Target: the carrier domain of plipastatin synthase subunit C, from Bacillus subtilis.

Target sequence: APRNVTEMKLSQLWEDVLKNGPVGIHDNFFDRGGHSLKATALVSRIAKEFDVQVPLKDVFAHPTVEGLATVIREGT

Starting minibinder sequence: SDREALRVVQEALEEGTDEAYSRVVRVVLRYKRPGRLPEARRVIVEALGGDEEAADLHLPDIVGAAEREEARAAQ

In silico complex, binder last:
Amino acid sequence: APRNVTEMKLSQLWEDVLKNGPVGIHDNFFDRGGHSLKATALVSRIAKEFDVQVPLKDVFAHPTVEGLATVIREGT
Amino acid sequence: SDREALRVVQEALEEGTDEAYSRVVRVVLRYKRPGRLPEARRVIVEALGGDEEAADLHLPDIVGAAEREEARAAQ
Repeated sequence: APRNVTEMKLSQLWEDVLKNGPVGIHDNFFDRGGHSLKATALVSRIAKEFDVQVPLKDVFAHPTVEGLATVIREGT
Repeated sequence: SDREALRVVQEALEEGTDEAYSRVVRVVLRYKRPGRLPEARRVIVEALGGDEEAADLHLPDIVGAAEREEARAAQ
């Protein structure tokens, strides 16, 4: 379950992008039907929602909601 | 042609859907089958405005999808 507002919002964005049901914070984006184009869309949504530019490489390096939320919080 | 491939990749990057991704995978297959993946990479780099780092993130993902498509078709 999401443990903070960043994880909650990011889980929702993941669900919107992946469109295959609820997302656990430890699920791997690329194991849940993600791919590089969806990763690019996710970065765009993150910029809009959090006003933070997350490089595409960070989605590949931190492919879980938990890991990526930490990157977002540290970059704000 | 390389120009048509460029257009497909550029449009797919903006669209970001599973359907758009499938079109990119098919474009890459047309390069992969005759052993011309370096040319596919060049197209992707150009579609990304010269961003080779981003292209090198996208290309393995797309090639992997193309390989899975080839494996499925061979059965």

All structures and outcomes here are computed rather than measured, from predicted complexes assessed at their interface.

## Variant 1: position 53

The parent, meaning the best design so far, is the starting sequence. Binder glutamate 53, in helix 4, goes to tyrosine; the glutamate only grazes target Lys57. For binding to the target, this mutation is predicted to be very harmful, and the parent stays. The variant cannot be placed reliably on the target. Losing a negative charge near the lysine may matter, but so faint a contact hardly explains the drop.

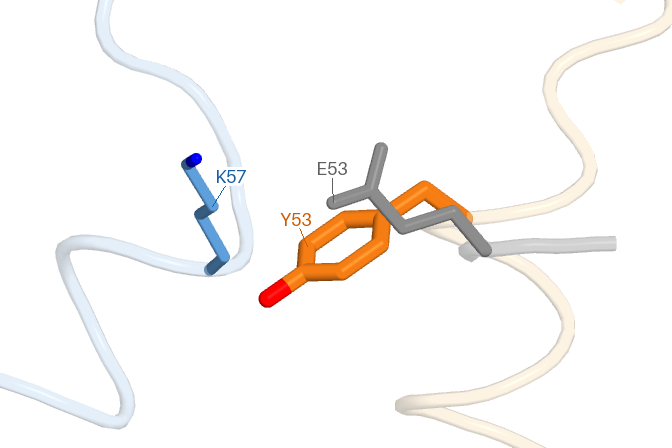
Glutamate 53 to tyrosine beside target Lys57, with the old side chain gray, the new one orange and the target's residues blue. Only one of the repeated predictions is pictured each time, with dashes for its possible hydrogen bonds; the text follows the consensus of the predictions, so the two can differ.

## Variant 2: position 61

Binder aspartate 61, in helix 4, goes to glutamine. The aspartate rests against target His35 and Ser36, hydrogen bonding to the serine's backbone and side chain. Basically, the mutation pushes predicted binding downward, and it is dropped. No dependable bound structure emerges. A short carboxylate probably fits the serine better than a longer, neutral amide.

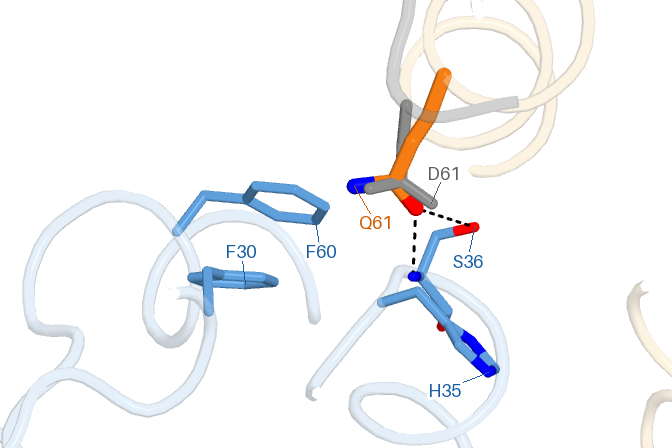
Aspartate 61 to glutamine, with target Phe30, His35, Ser36 and Phe60.

## Variant 3: position 16

Binder glycine 16, a loop residue that brushes target Leu37 and Lys38, goes to proline. Modeling suggests that the binder roughly retains its affinity, and the parent is unchanged. The proline sits against target Leu37 and Ala41, while binder Asp18 loses its hydrogen bond to target His35. The nonpolar gain and polar loss may cancel.

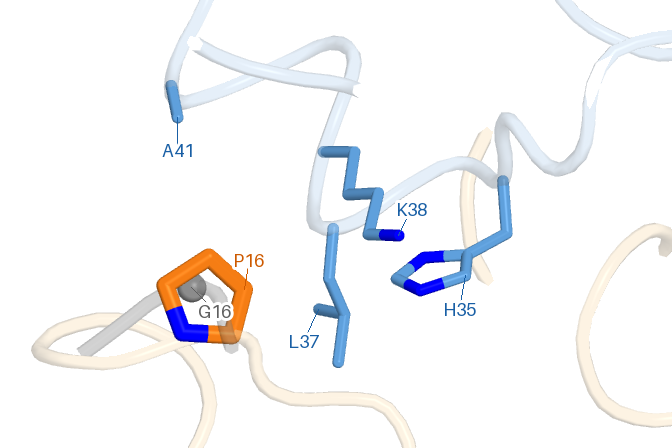
Glycine 16 to proline, with target His35, Leu37, Lys38 and Ala41.

## Variant 4: positions 12 and 18

The binder mutations are alanine 12 to serine and aspartate 18 to alanine. Ala12, in helix 1, skims target Leu37. Asp18, in helix 2, forms a hydrogen bond with target His35 and a salt bridge with target Lys38. For predicted binding, the pair is very harmful and is discarded. The binder's placement becomes uncertain. Alanine cannot replace the aspartate's polar interactions, a plausible cause, though the serine may contribute.

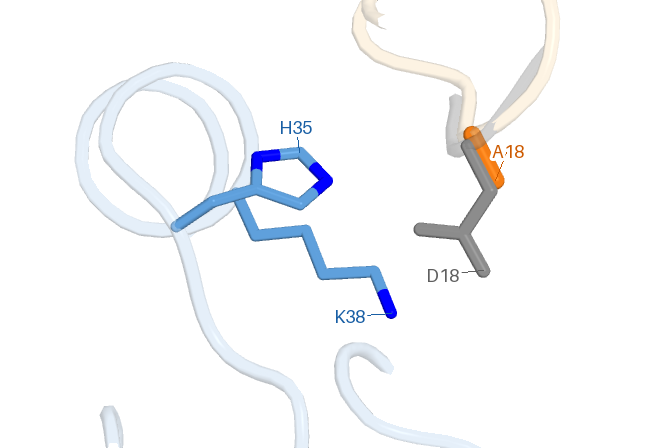
Aspartate 18 to alanine, overlaid on the parent's pose, with target His35 and Lys38.

## Variant 5: positions 16, 57 and 61

Binder glycine 16 goes to tryptophan, leucine 57 to isoleucine and aspartate 61 to serine. Gly16 borders target Leu37 and Lys38, and Asp61 engages target His35 and Ser36. Leu57, in helix 4, lies against target Leu56, Lys57 and Phe60. Together the mutations push computed binding sharply downward, and none is kept. With no trustworthy complex to inspect, bulk in the loop, altered branching at 57 and the missing carboxylate all remain possible causes.

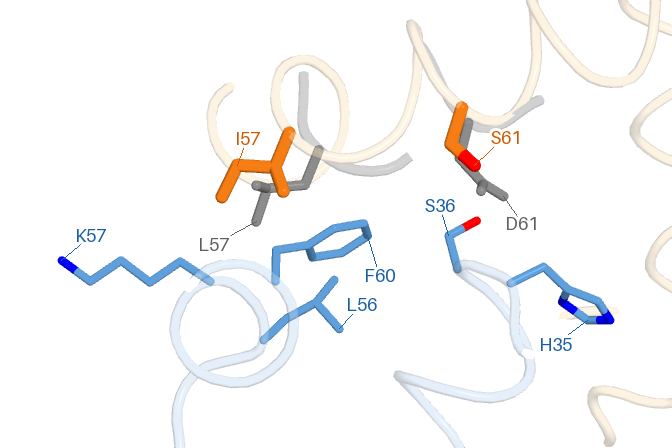
Leucine 57 to isoleucine and aspartate 61 to serine, overlaid on the parent's pose, with target His35, Ser36, Leu56, Lys57 and Phe60.

## Variant 6: positions 61 and 62

In binder helix 4, aspartate 61 goes to glycine and isoleucine 62 to arginine. The aspartate hydrogen bonds to target Ser36, which the isoleucine just reaches. Modeling suggests that the binder loses much of its affinity, so the parent stands. The new contacts cannot be assigned. Glycine removes the carboxylate and may loosen the helix, but its effect is inseparable from that of the arginine.

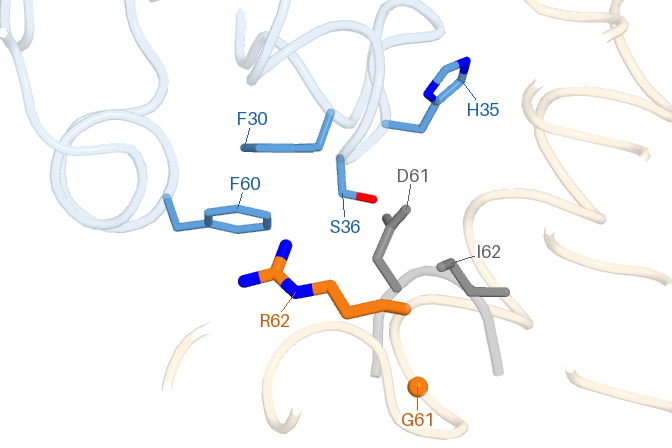
Aspartate 61 to glycine and isoleucine 62 to arginine, overlaid on the parent's pose, with target Phe30, His35, Ser36 and Phe60.

## Variant 7: position 16

Binder glycine 16, in light contact with target Leu37 and Lys38, goes to methionine. For binding to the target, this is predicted to be inconsequential, and glycine stays. The methionine reaches target Thr40 and Ala41. Ordering such a flexible side chain may cost about as much as the added contact provides.

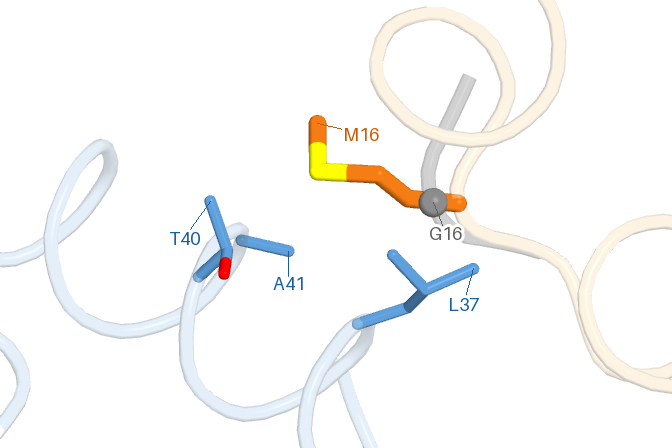
Glycine 16 to methionine, with target Leu37, Thr40 and Ala41.

## Variant 8: positions 18, 53 and 57

Binder aspartate 18 goes to methionine, glutamate 53 to glutamine and leucine 57 to valine. Asp18 pairs with target His35 and Lys38, Glu53 grazes target Lys57, and Leu57 covers target Leu56, Lys57 and Phe60. Basically, the set pushes expected binding far downward and is rejected. No clear binding mode remains. Removing negative charges near target lysines and shortening a hydrophobic side chain could each contribute.

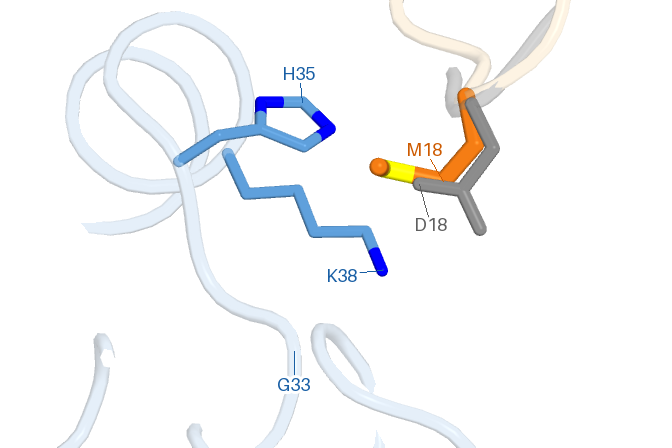
Aspartate 18 to methionine, overlaid on the parent's pose, with target Gly33, His35 and Lys38.

## Variant 9: positions 12, 20 and 57

Binder alanine 12 goes to glycine, alanine 20 to leucine and leucine 57 to methionine. Ala12 brushes target Leu37; Ala20, in helix 2, has no consistent target contact; Leu57 meets target Leu56, Lys57 and Phe60. Modeling suggests a large loss of affinity, and the parent is retained. The complex is too uncertain to interpret. Methionine may fit that patch less well, or the larger residue at 20 may disturb the binder's own fold.

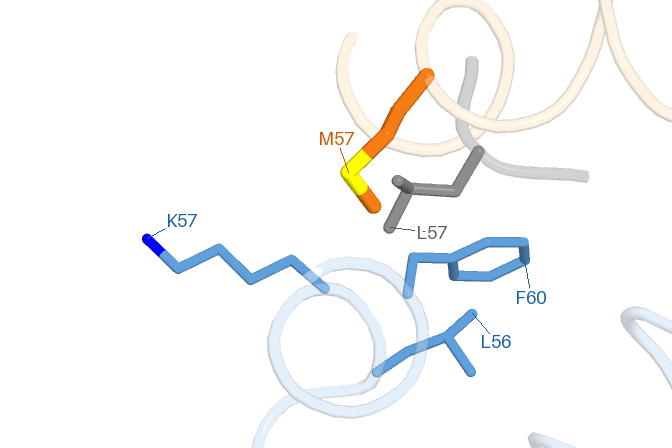
Leucine 57 to methionine, overlaid on the parent's pose, with target Leu56, Lys57 and Phe60.

## Variant 10: positions 12 and 18

Binder alanine 12, at the edge of target Leu37, goes to isoleucine. Binder aspartate 18, the partner of target His35 and Lys38, goes to histidine. For modelled binding, the combination is very harmful and is set aside. The variant finds no reliable position on the target. A mostly neutral histidine is unlikely to preserve the salt bridge, and isoleucine may add crowding.

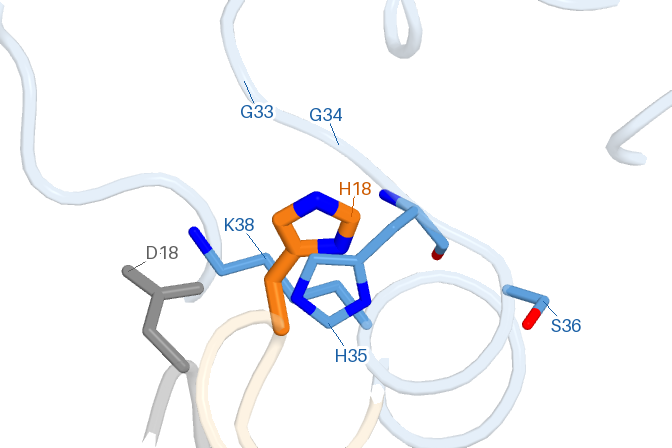
Aspartate 18 to histidine, overlaid on the parent's pose, with target Gly33, Gly34, His35, Ser36 and Lys38.

## Variant 11: position 16

Binder glycine 16, which skims target Leu37 and Lys38, goes to phenylalanine. This pushes predicted binding steeply downward, and the parent stays. No convincing bound arrangement is found. Since proline and methionine are tolerated, losing glycine is probably not the problem; a broad, rigid aromatic ring may simply not fit here.

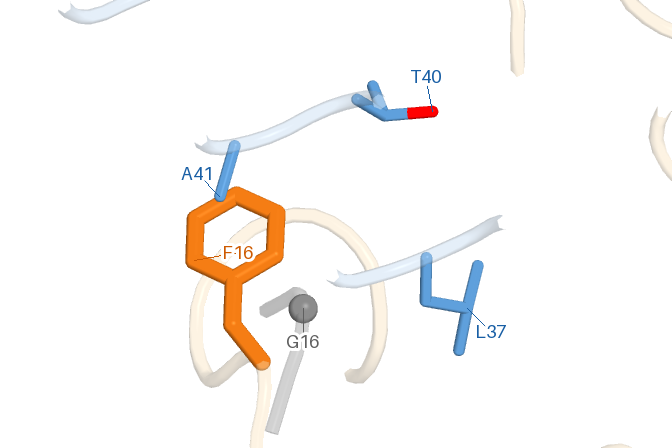
Glycine 16 to phenylalanine, with target Leu37, Thr40 and Ala41.

## Variant 12: positions 18 and 53

Binder aspartate 18 goes to glycine and glutamate 53 to lysine. The aspartate bonds with target His35 and Lys38, while the glutamate just reaches target Lys57. Modeling suggests that affinity falls greatly, and neither mutation is kept. The interface is unresolved. The binder becomes more positive near target lysines, so poorer charge matching is a reasonable inference.

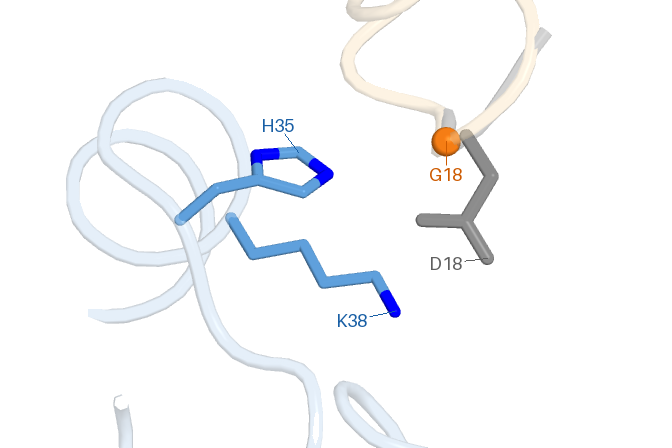
Aspartate 18 to glycine, overlaid on the parent's pose, with target His35 and Lys38.

## Variant 13: positions 13 and 57

Binder leucine 13 goes to phenylalanine and leucine 57 to methionine. Leu13, in helix 1, presses against target Leu37, and Leu57 against target Leu56, Lys57 and Phe60. For binding to the target, the pair is predicted to be harmful and is dropped. Its contacts are uncertain. Both replacements remain hydrophobic, which suggests that shape matters at one or both sites.

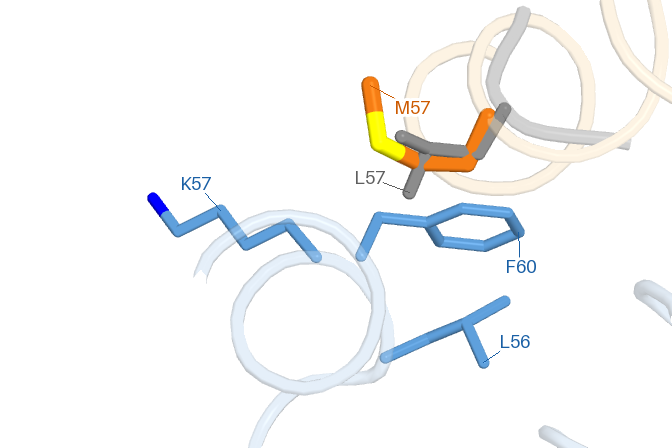
Leucine 57 to methionine, with target Leu56, Lys57 and Phe60.

## Variant 14: positions 13 and 62

Binder leucine 13 goes to isoleucine and isoleucine 62 to methionine. Leu13 rests on target Leu37, and Ile62 grazes target Ser36. Basically, the pair pushes computed binding upward, and this variant becomes the parent. Ile13 now only brushes target Leu37, while Met62 lightly meets target Ser36 and Leu37. Flexible methionine may settle more easily here, but these faint contacts do not explain the gain.

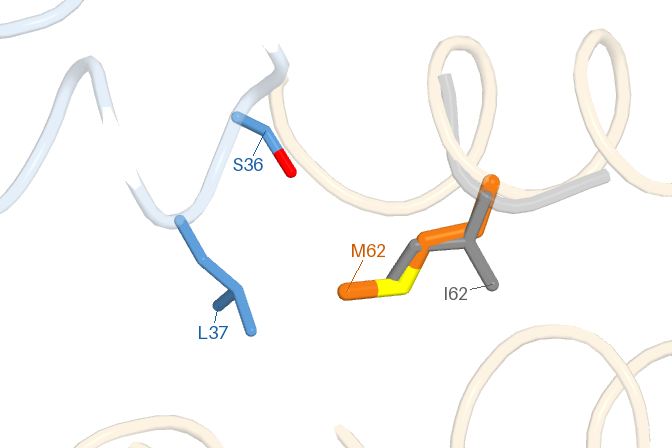
Isoleucine 62 to methionine, with target Ser36 and Leu37.

## Variant 15: positions 12, 13 and 58

Binder alanine 12 goes to tyrosine, isoleucine 13 to valine and histidine 58 to tyrosine. Ala12 and Ile13 skim target Leu37. His58, in helix 4, hydrogen bonds to target Ser36 and Thr40 and nestles against target Ser36, Leu37 and Leu56. Modeling suggests that the binder loses a great deal of affinity, so variant 14 remains the parent. No dependable complex results. Tyrosine may be too large for the histidine's niche, although the other mutations could share the blame.

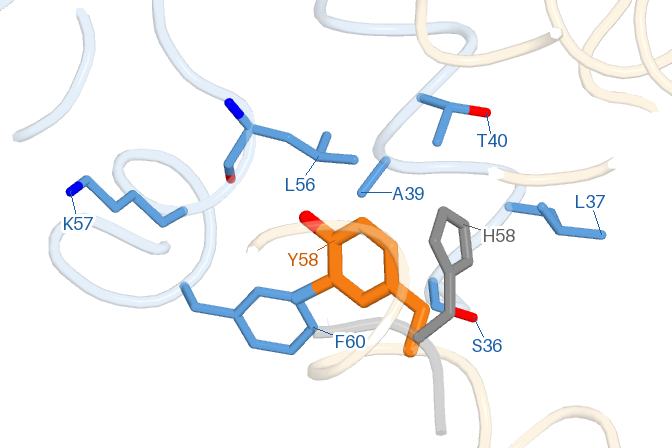
Histidine 58 to tyrosine, with target residues including Ser36, Leu37, Thr40 and Leu56.

## Variant 16: positions 12, 13 and 60

Binder alanine 12 goes to glycine, isoleucine 13 back to leucine and proline 60 to methionine. Ala12 and Ile13 touch target Leu37 lightly; Pro60, in helix 4, makes no lasting target contact. For predicted binding, the set is highly beneficial, and it joins Met62 in the new parent.

Gly12 still only grazes target Leu37, but Leu13 sits firmly against it again. Binder Met60 and Asp61 both gain contact with target Phe60. Methionine suits an aromatic surface, and removing proline may let the helix adjust, though no mutation can be credited alone.

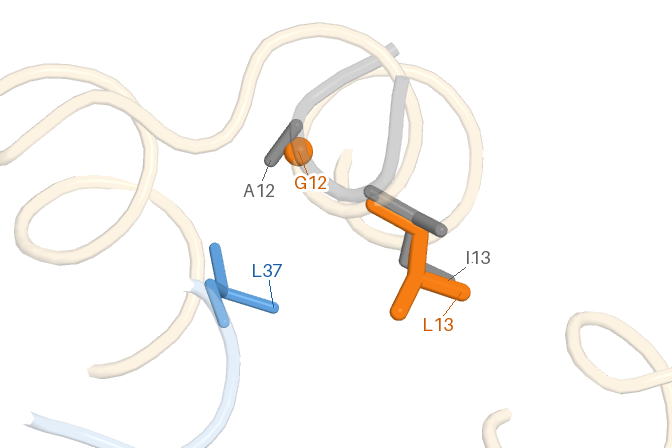
Isoleucine 13 to leucine and alanine 12 to glycine, with target Leu37.

## Variant 17: position 16

Binder glycine 16, now brushing target His35, Leu37 and Lys38, goes to alanine. The mutation pushes expected binding upward and is carried into the next parent. Ala16 lies against target Leu37. A methyl group probably adds hydrophobic contact without crowding, and it may also steady the loop.

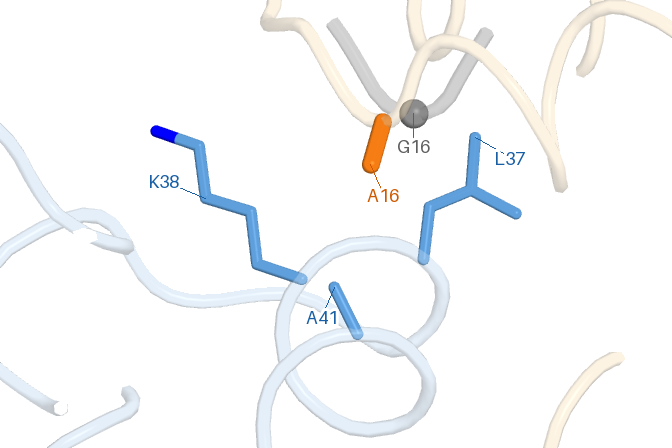
Glycine 16 to alanine, with target Leu37, Lys38 and Ala41.

## Variant 18: position 58

Binder histidine 58 goes to asparagine. The histidine hydrogen bonds to target Ser36 and Thr40 and fits against target Ser36, Leu37 and Leu56. Modeling suggests that the binder loses much of its affinity, and histidine stays.

Asn58 keeps the hydrogen bonds and the contact with target Ser36, but no longer lies against target Leu37 or Leu56. Binder Ala16 also loses its packing with target Leu37, as do binder Met60 and Asp61 with target Phe60. Hydrogen bonding alone seems insufficient: the ring probably helps seat the wider interface.

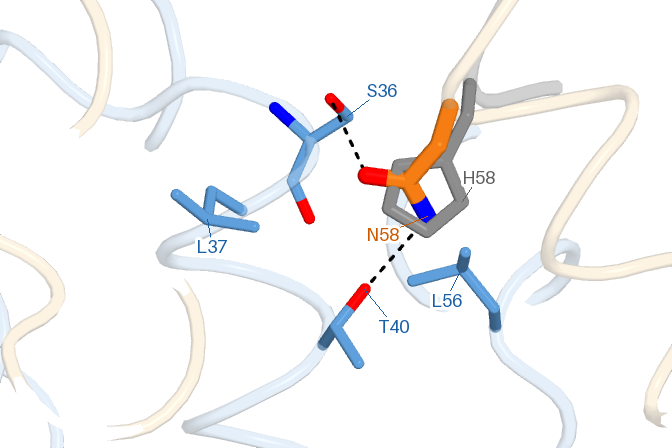
Histidine 58 to asparagine, with target Ser36, Leu37, Thr40 and Leu56.

## Variant 19: positions 12 and 16

Binder glycine 12 goes to alanine and alanine 16 to proline. Gly12 grazes target Leu37, and Ala16 rests on it. For binding to the target, the pair is predicted to be very harmful and is not kept. Both positions retain those contacts, but binder Asp18 loses its hydrogen bond to target His35, as in variant 3. Proline may reshape the loop leading to Asp18. It was neutral in that earlier variant, however, so the large drop may also reflect Ala12, the loss of Ala16 or the different parent.

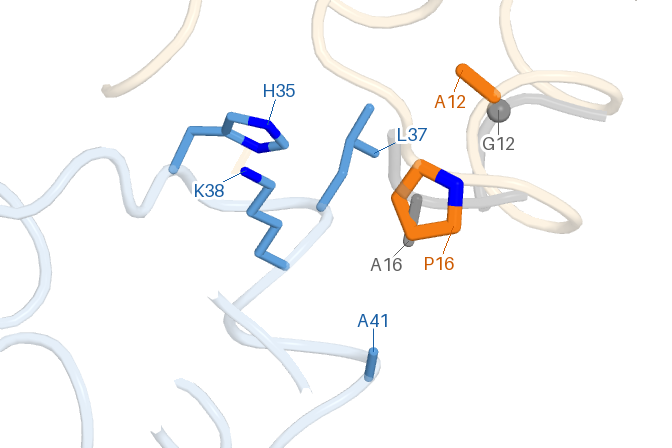
Alanine 16 to proline and glycine 12 to alanine, with target His35, Leu37, Lys38 and Ala41.

## Final design

The best design is variant 17, with a confidently modelled interface and far better predicted binding than the start. It carries alanine 12 to glycine, glycine 16 to alanine, proline 60 to methionine and isoleucine 62 to methionine.

Final sequence: SDREALRVVQEGLEEATDEAYSRVVRVVLRYKRPGRLPEARRVIVEALGGDEEAADLHLMDMVGAAEREEARAAQ

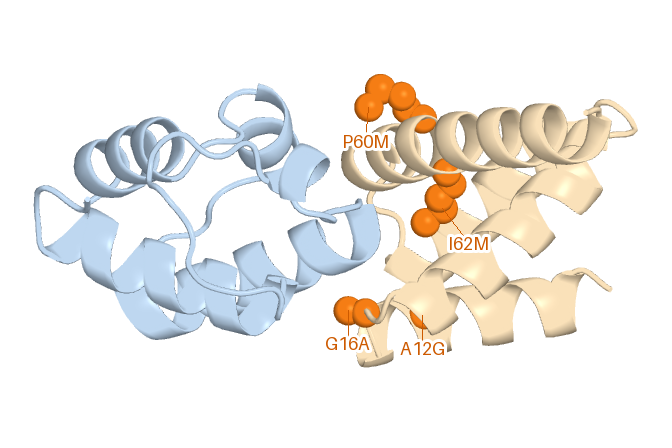
The whole final complex, with the target pale blue, the binder pale orange and side chains that differ from the start as orange spheres.

## What the target wants

The predictions favor short acidic side chains at binder positions 18 and 61: Asp18 for target His35 and Lys38, and Asp61 for the backbone and side chain of target Ser36. At binder position 58 they favor histidine, which combines hydrogen bonds to target Ser36 and Thr40 with ring contact against target Leu37 and Leu56.

Around these polar anchors, they favor closely fitted hydrophobic cover. Binder Leu13, Ala16, Tyr21 and Met62 surround target Leu37, with the tyrosine also meeting target His35. Binder Leu57 covers target Leu56, Lys57 and Phe60, and binder Met60 adds to the contact with that phenylalanine. Of the retained mutations, only Ala16 is shown to help by itself; Gly12, Met60 and Met62 arrive in combinations.

In the binder, the predictions disfavor phenylalanine at 16, tyrosine at 53, asparagine at 58 and glutamine at 61. Every variant replacing Asp18 or Leu57 also fares worse, though always with other mutations present. Added contact looks most promising when it leaves the polar anchors and their surrounding fit intact.